The starting design was a 126-residue nanobody (VHH) directed at a BFD-like [2Fe-2S]-binding domain-containing protein from Wolinella succinogenes. All structures and binding outcomes described here were computed, not measured.

Target sequence: MFDPHHRVLDRIVCECGGKTTREAIVIFQNTSLPFRKAKKLVTGCDRVCCRKALEKLFDMSFYGEFDLDEIERLLG

Starting design: QVQLQESGGGLVQAGGSLRLSCAASERTFSIPAMGWFRQGPGKEREFAAAINWRSGRTYYADSVKGRFTISRDNDKNTVYLQMNSLKPDDTAVYYCAALRIWVVGSWNIEELYDYWGQGTQVTVSS

Residues are numbered sequentially along each chain, not by an antibody scheme. The nanobody engaged the target mainly through CDR3. Its Arg100 lay against target Val26, Ile101 against Ile25, Val26 and Phe66, and Val103 against Phe2 and Phe66. Binder Trp102 made a backbone hydrogen bond to target Gln29 and touched Gly64, while Val104 paired backbone to backbone with Gly64 and rested on Gly64 and Glu65. Near the target's N terminus, binder Glu111 met Pro4 and His5, and Leu112 met Phe2 and Pro4. In CDR1, Ser30 touched and hydrogen-bonded to target Asn30.

Each round changed the binder and compared it with the best design so far, termed the reference.

## Round 1: positions 111 and 112

A variant with leucine in place of Glu111 and alanine in place of Leu112 was built from the starting design. It was predicted to be the weaker binder. Both original residues had leaned on target Pro4, and alanine may have been too short to cover Pro4 and Phe2 as Leu112 did. The variant could not be placed reliably, so its contacts were unknown.

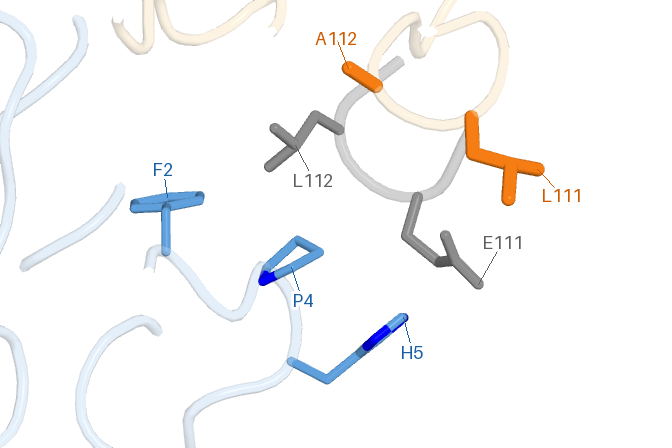
The Leu111 and Ala112 swaps near target Phe2, Pro4 and His5, with old side chains in gray, new ones in orange and target residues in blue. Throughout, dashed lines are the polar contacts of just the one model drawn; the text goes by what most predictions agree on, which may be fewer bonds.

## Round 2: positions 30 and 103

Consider asparagine in place of Ser30 and phenylalanine in place of Val103. Relative to the reference, predicted affinity was lowered, and no dependable binding geometry emerged. Val103 had fitted against target Phe2 and Phe66, where another ring might have been crowded. Ser30's hydrogen bond to target Asn30 may also have been disturbed.

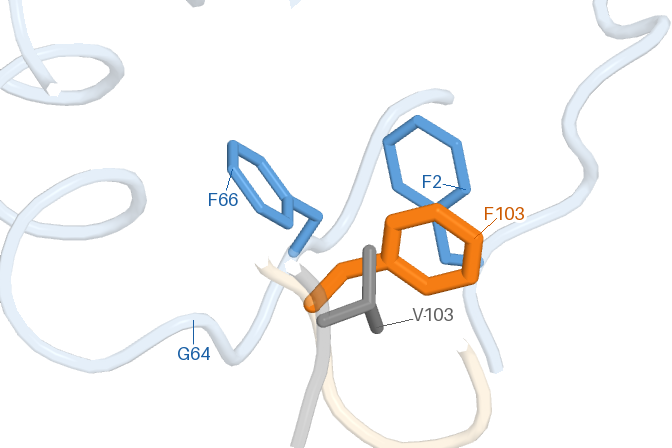
The Phe103 swap beside target Phe2, Gly64 and Phe66.

## Round 3: positions 101 and 112

With valine in place of Ile101 and isoleucine in place of Leu112, the modelled association deteriorated sharply, leaving the binder's position uncertain. Both swaps preserved hydrophobic character, but one shortened the side chain facing target Ile25, Val26 and Phe66, and the other moved a branch facing Phe2 and Pro4. Shape therefore seemed to matter at one or both sites.

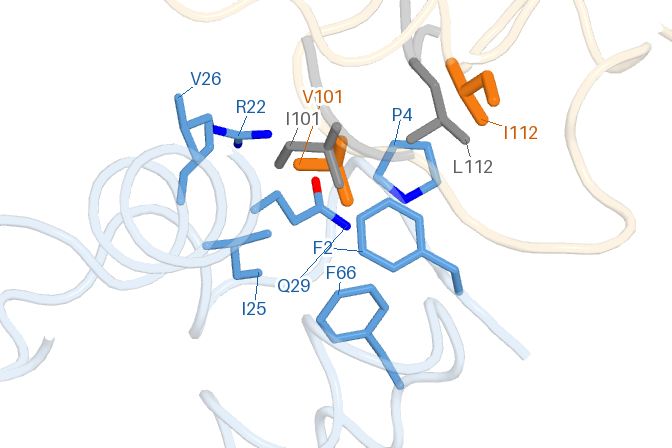
The Val101 and Ile112 swaps with target Phe2, Pro4, Ile25, Val26 and Phe66.

## Round 4: positions 101 and 103

The next variant carried leucine in place of Ile101 and phenylalanine in place of Val103. It was predicted to be much the weaker binder and had no settled orientation. Both original side chains had touched target Phe66. Phe103 had accompanied a smaller decline in round 2, hinting that even an isomer of isoleucine fitted poorly at 101.

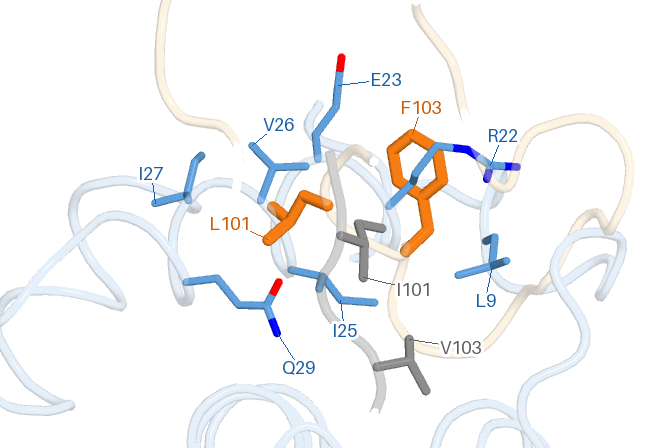
The Leu101 and Phe103 swaps, laid onto the earlier design's pose, near target Arg22, Ile25, Val26 and Gln29.

## Round 5: positions 101 and 111

Consider glutamine in place of Ile101 and leucine in place of Glu111. Predicted affinity fell far below that of the reference, and the complex was poorly defined. An amide facing the nonpolar target residues Ile25, Val26 and Phe66 would probably shed water without finding a hydrogen-bond partner, although a cost from Leu111 could not be excluded.

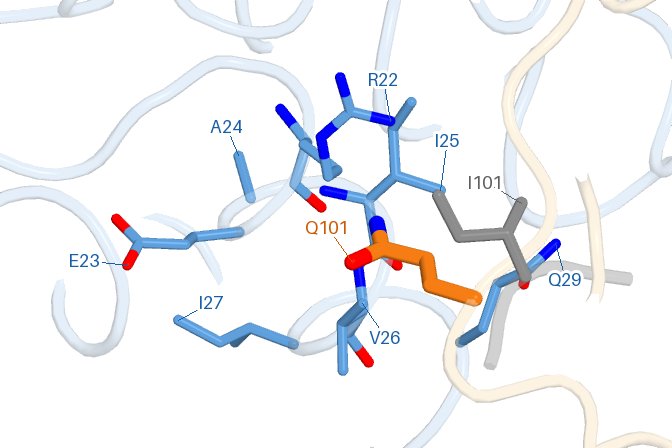
The Gln101 swap, laid onto the earlier design's pose, near target Arg22, Ile25 and Val26.

## Round 6: positions 101 and 103

With asparagine in place of Ile101 and serine in place of Val103, the computed association worsened greatly. No trustworthy arrangement was found. Small polar groups had replaced the hydrocarbon covering target Phe2, Ile25, Val26 and Phe66, presumably removing much of the benefit of burying that surface.

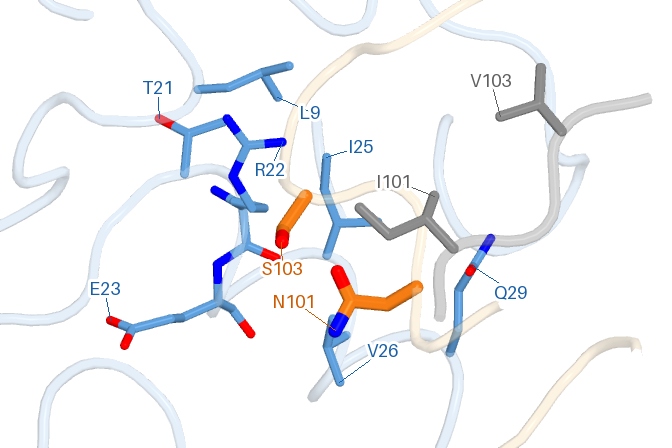
The Asn101 and Ser103 swaps, laid onto the earlier design's pose, near target Arg22, Ile25, Val26 and Gln29.

## Round 7: positions 54 and 106

A variant with lysine in place of Arg54 and glutamine in place of Ser106 was built from the reference. It was predicted to be the stronger binder. Neither original residue had made steady contact. Lys54, in CDR2, now hydrogen-bonded to the backbone of target Gln29, while Gln106, longer than serine, lay against target Phe2 and hydrogen-bonded to its backbone. Binder Ile101 also gained contact with Phe2. The new bonds plausibly helped, though their contributions were not separable. Both swaps were carried forward as the new reference.

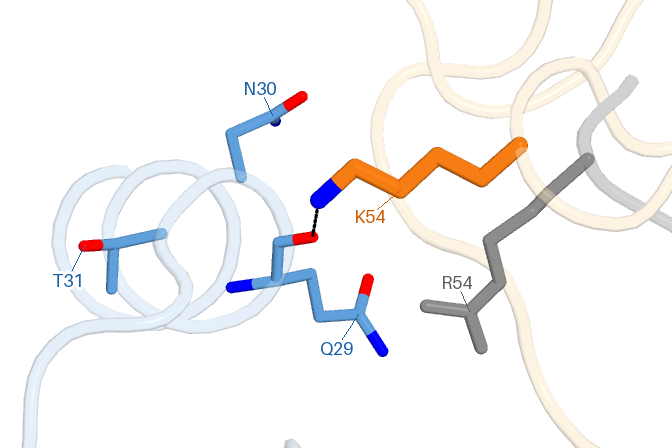
The Lys54 swap beside target Gln29, Asn30 and Thr31.

## Round 8: positions 102 and 104

Consider serine in place of Trp102 and histidine in place of Val104. Against the new reference, predicted affinity was lowered. The backbone hydrogen bonds from position 102 to target Gln29 and from 104 to Gly64 both survived, but His104 did not rest on Gly64 as valine had. That loss, or removal of a tryptophan that may have supported the loop, could explain the decline.

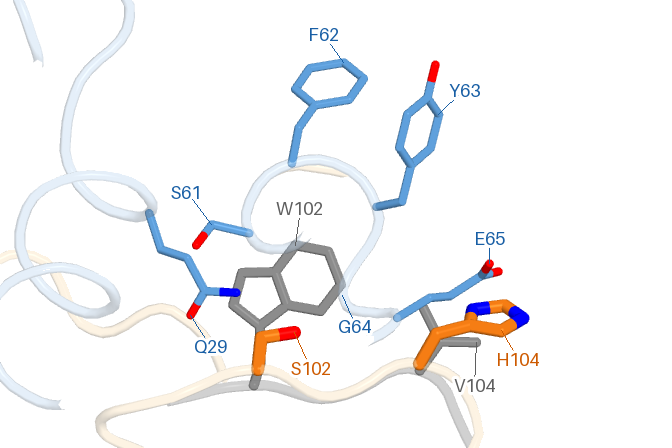
The Ser102 and His104 swaps with target Gln29, Tyr63, Gly64 and Glu65.

## Round 9: positions 100 and 101

With aspartate in place of Arg100 and tyrosine in place of Ile101, the modelled association deteriorated severely, and docking became uncertain. Arg100 had touched target Val26 while lying near the like-charged Arg22, so an acid might have seemed suitable. Any such benefit was apparently outweighed, perhaps because aspartate could not cover Val26 or tyrosine was too bulky for Ile101's place against target Phe2, Arg22 and Ile25.

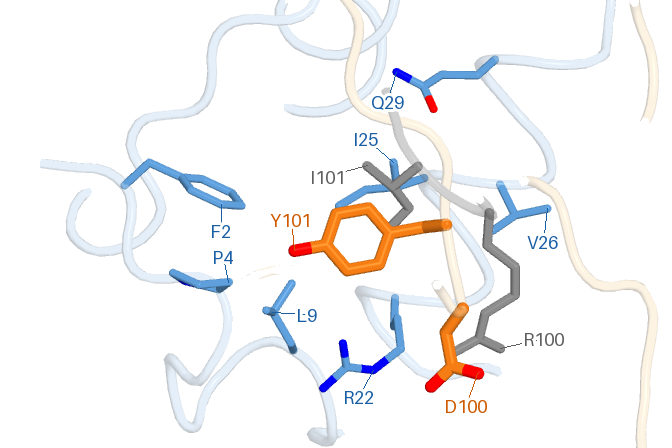
The Asp100 and Tyr101 swaps with target Phe2, Arg22, Ile25 and Val26.

## Round 10: positions 31 and 102

The variant with proline in place of Ile31 and phenylalanine in place of Trp102 was predicted to bind far more weakly than the reference, with no reliable placement. Ile31 had only grazed target Asn30, and Trp102 had bonded to Gln29 through its backbone, so the contacts did not explain the result. Altered loop shape was one possibility.

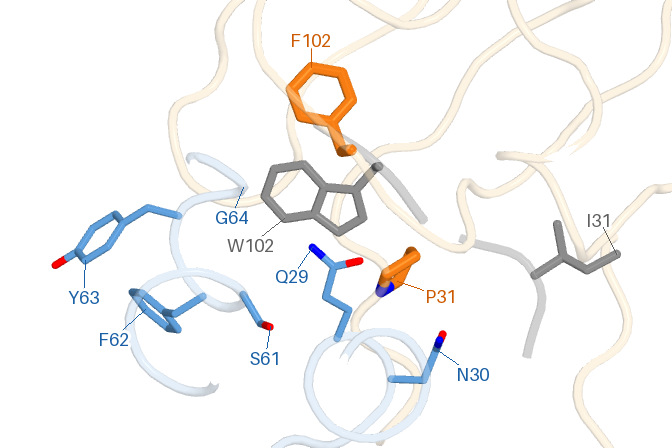
The Pro31 and Phe102 swaps near target Gln29, Asn30, Tyr63 and Gly64.

## Round 11: positions 30 and 112

Consider asparagine in place of both Ser30 and Leu112. Relative to the reference, computed affinity was reduced. Binder position 30 still touched target Asn30 but lost its backbone hydrogen bond there. Asn112 left target Phe2 and only brushed Pro4, as might be expected of a polar group on a nonpolar patch. Elsewhere, binder Lys54 lost its bond to Gln29 and Glu111 its contact with Pro4, suggesting a wider loosening.

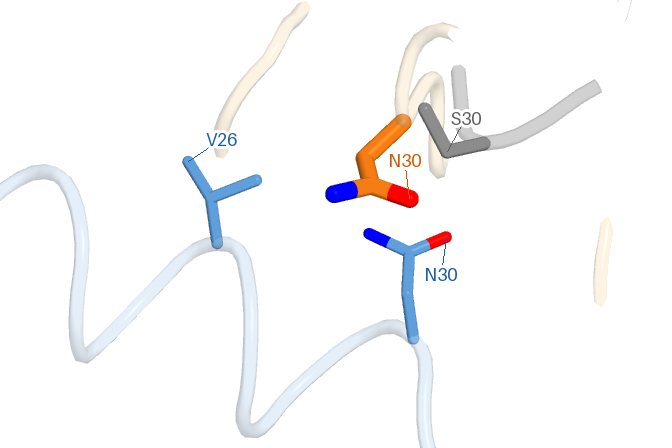
The binder's Asn30 swap beside target Val26 and Asn30.

## Round 12: positions 54 and 103

With histidine in place of Lys54 and tyrosine in place of Val103, the predicted association declined steeply, and the binder's location was unresolved. Histidine may have lacked the reach for lysine's bond to the target Gln29 backbone. Tyrosine, like phenylalanine earlier, may have been too large for the space beside target Phe2 and Phe66.

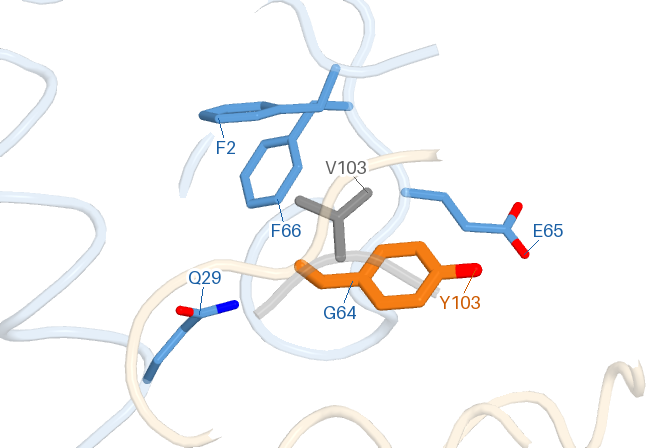
The Tyr103 swap among target Phe2, Gly64, Glu65 and Phe66.

## Round 13: positions 101 and 102

A variant with histidine in place of Ile101 and asparagine in place of Trp102 was built from the reference. It was computed to be a far weaker binder and yielded no credible complex. A polar ring probably matched target Phe2 and Ile25 poorly, and losing the neighbouring tryptophan may have unsettled the backbone that bonded to Gln29.

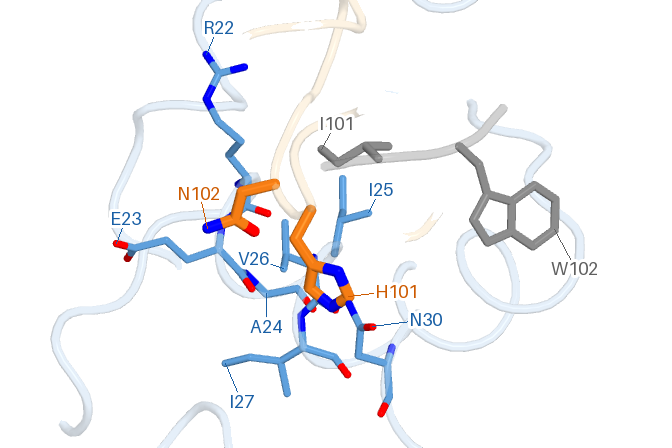
The His101 and Asn102 swaps, laid onto the earlier design's pose, near target Arg22, Ile25, Val26 and Asn30.

## Round 14: positions 54 and 100

Consider glutamate in place of Lys54 and tyrosine in place of Arg100. Predicted affinity was greatly lowered, and the new contacts could not be assigned. Glutamate could not donate a hydrogen bond to the target Gln29 backbone as lysine could. Tyrosine removed the positive charge near target Arg22, but, as in round 9, that removal did not rescue the pair.

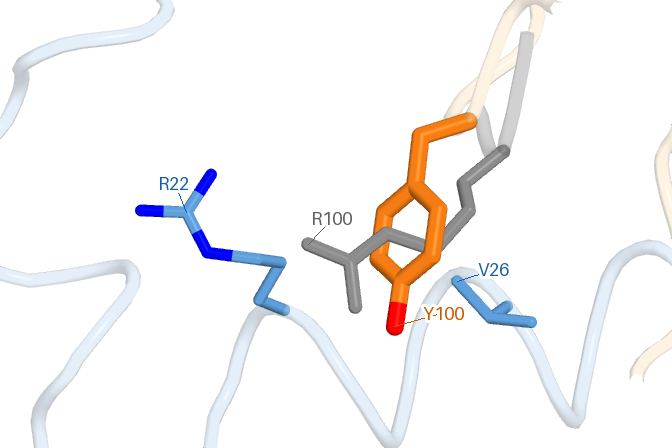
The Tyr100 swap beside target Arg22 and Val26.

## Round 15: positions 103 and 104

With proline in place of Val103 and asparagine in place of Val104, the modelled association deteriorated markedly, without a well-defined fit. The valines had covered target Phe2, Phe66 and Gly64. Proline restricts the main chain, so it may also have distorted the adjacent backbone pairing between binder position 104 and Gly64.

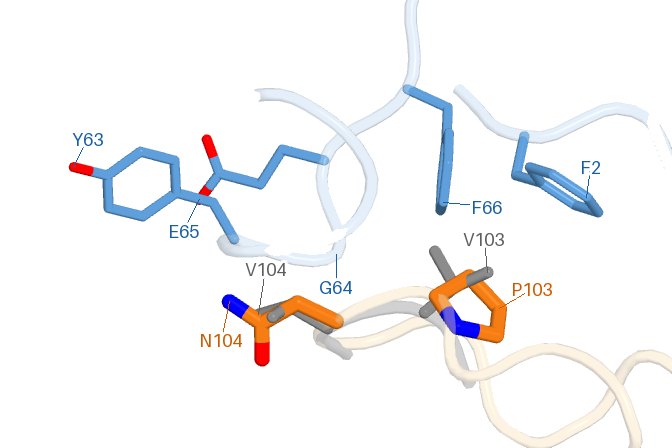
The Pro103 and Asn104 swaps with target Phe2, Gly64, Glu65 and Phe66.

## Round 16: positions 102 and 106

The variant with serine in place of Trp102 and methionine in place of Gln106 was predicted to be much weaker than the reference and could not be positioned with certainty. Ser102 had kept its bond to target Gln29 in round 8, where the decline was smaller. This cast suspicion on methionine, which lacked glutamine's amide for bonding to the target Phe2 backbone.

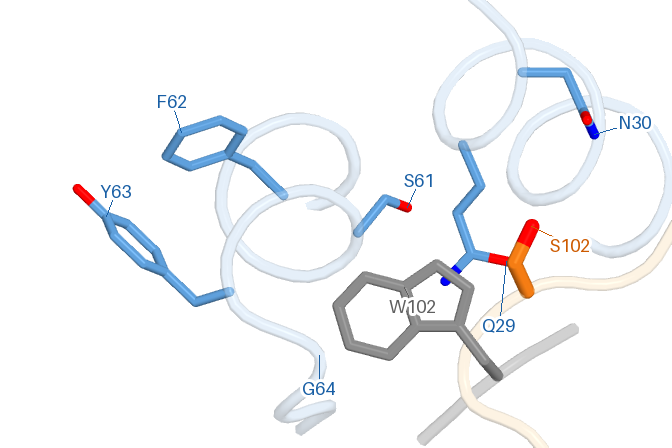
The Ser102 swap near target Gln29, Tyr63 and Gly64.

## Round 17: positions 101 and 112

Consider leucine in place of Ile101 and histidine in place of Leu112. Relative to the reference, expected affinity dropped heavily, and the binding mode was indeterminate. Both original residues had touched target Phe2. Different branching at 101 and a polar ring at 112 could each have spoiled that shared packing.

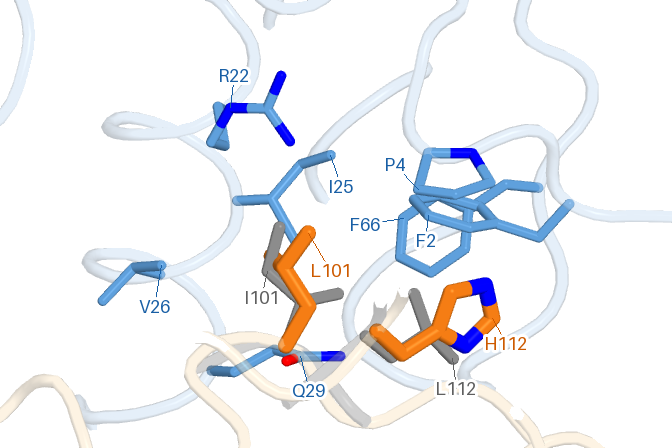
The Leu101 and His112 swaps with target Phe2, Pro4, Arg22 and Ile25.

## Round 18: positions 30 and 32

With valine in place of Ser30 and isoleucine in place of Pro32, the predicted association improved greatly. Val30 gave up serine's contacts with target Asn30 and settled against Val26. Ile32 lay against target Gln29, whereas proline had made no steady contact. Binder Glu111 lost its contact with Pro4. Added nonpolar packing from CDR1 onto the target helix probably accounted for the gain, though neither swap was tested alone. Both were kept.

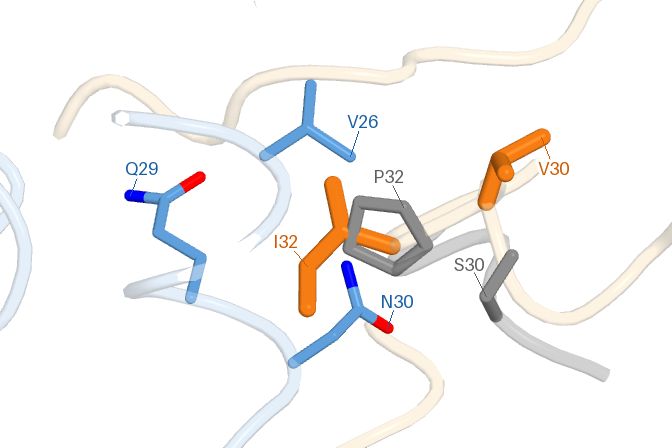
The Val30 and Ile32 swaps with target Val26, Gln29 and Asn30.

## The final design and the target's preferences

The best design overall came from round 18 and carried Val30, Ile32, Lys54 and Gln106. Its interface was modelled with confidence, and it was predicted to bind far better than the starting design.

Final design: QVQLQESGGGLVQAGGSLRLSCAASERTFVIIAMGWFRQGPGKEREFAAAINWKSGRTYYADSVKGRFTISRDNDKNTVYLQMNSLKPDDTAVYYCAALRIWVVGQWNIEELYDYWGQGTQVTVSS

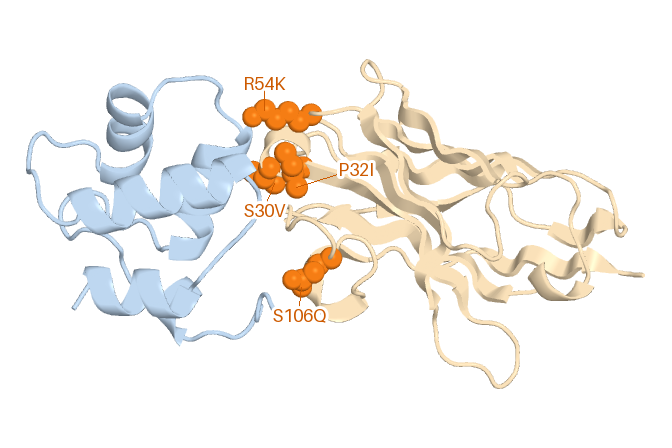
The whole final complex, with the target in pale blue, the binder in pale orange and side chains differing from the start as orange spheres.

The predictions favored an aliphatic CDR3 core: Ile101 against target Phe2, Ile25 and Phe66, Val103 against Phe2 and Phe66, and Leu112 against Phe2 and Pro4. They also favored retaining Trp102 and Val104, whose backbones bonded to target Gln29 and Gly64. Around this core, they favored long hydrogen-bonding side chains able to reach the target's main chain, with Lys54 at Gln29 and Gln106 at Phe2, where it also touched Met1. In CDR1, they favored branched hydrophobic residues at 30 and 32, facing target Val26 and Gln29.

Because swaps always came in pairs, the cautions are inferences. The predictions argued against polar or aromatic residues at 101, 103 and 112, and even against close aliphatic substitutes at 101 and 112. They also disfavored asparagine at 30, proline at 31 or 103, and histidine or glutamate at 54. Binder Arg100 remained near target Arg22, but neither variant that removed this like-charge pairing was predicted to bind better.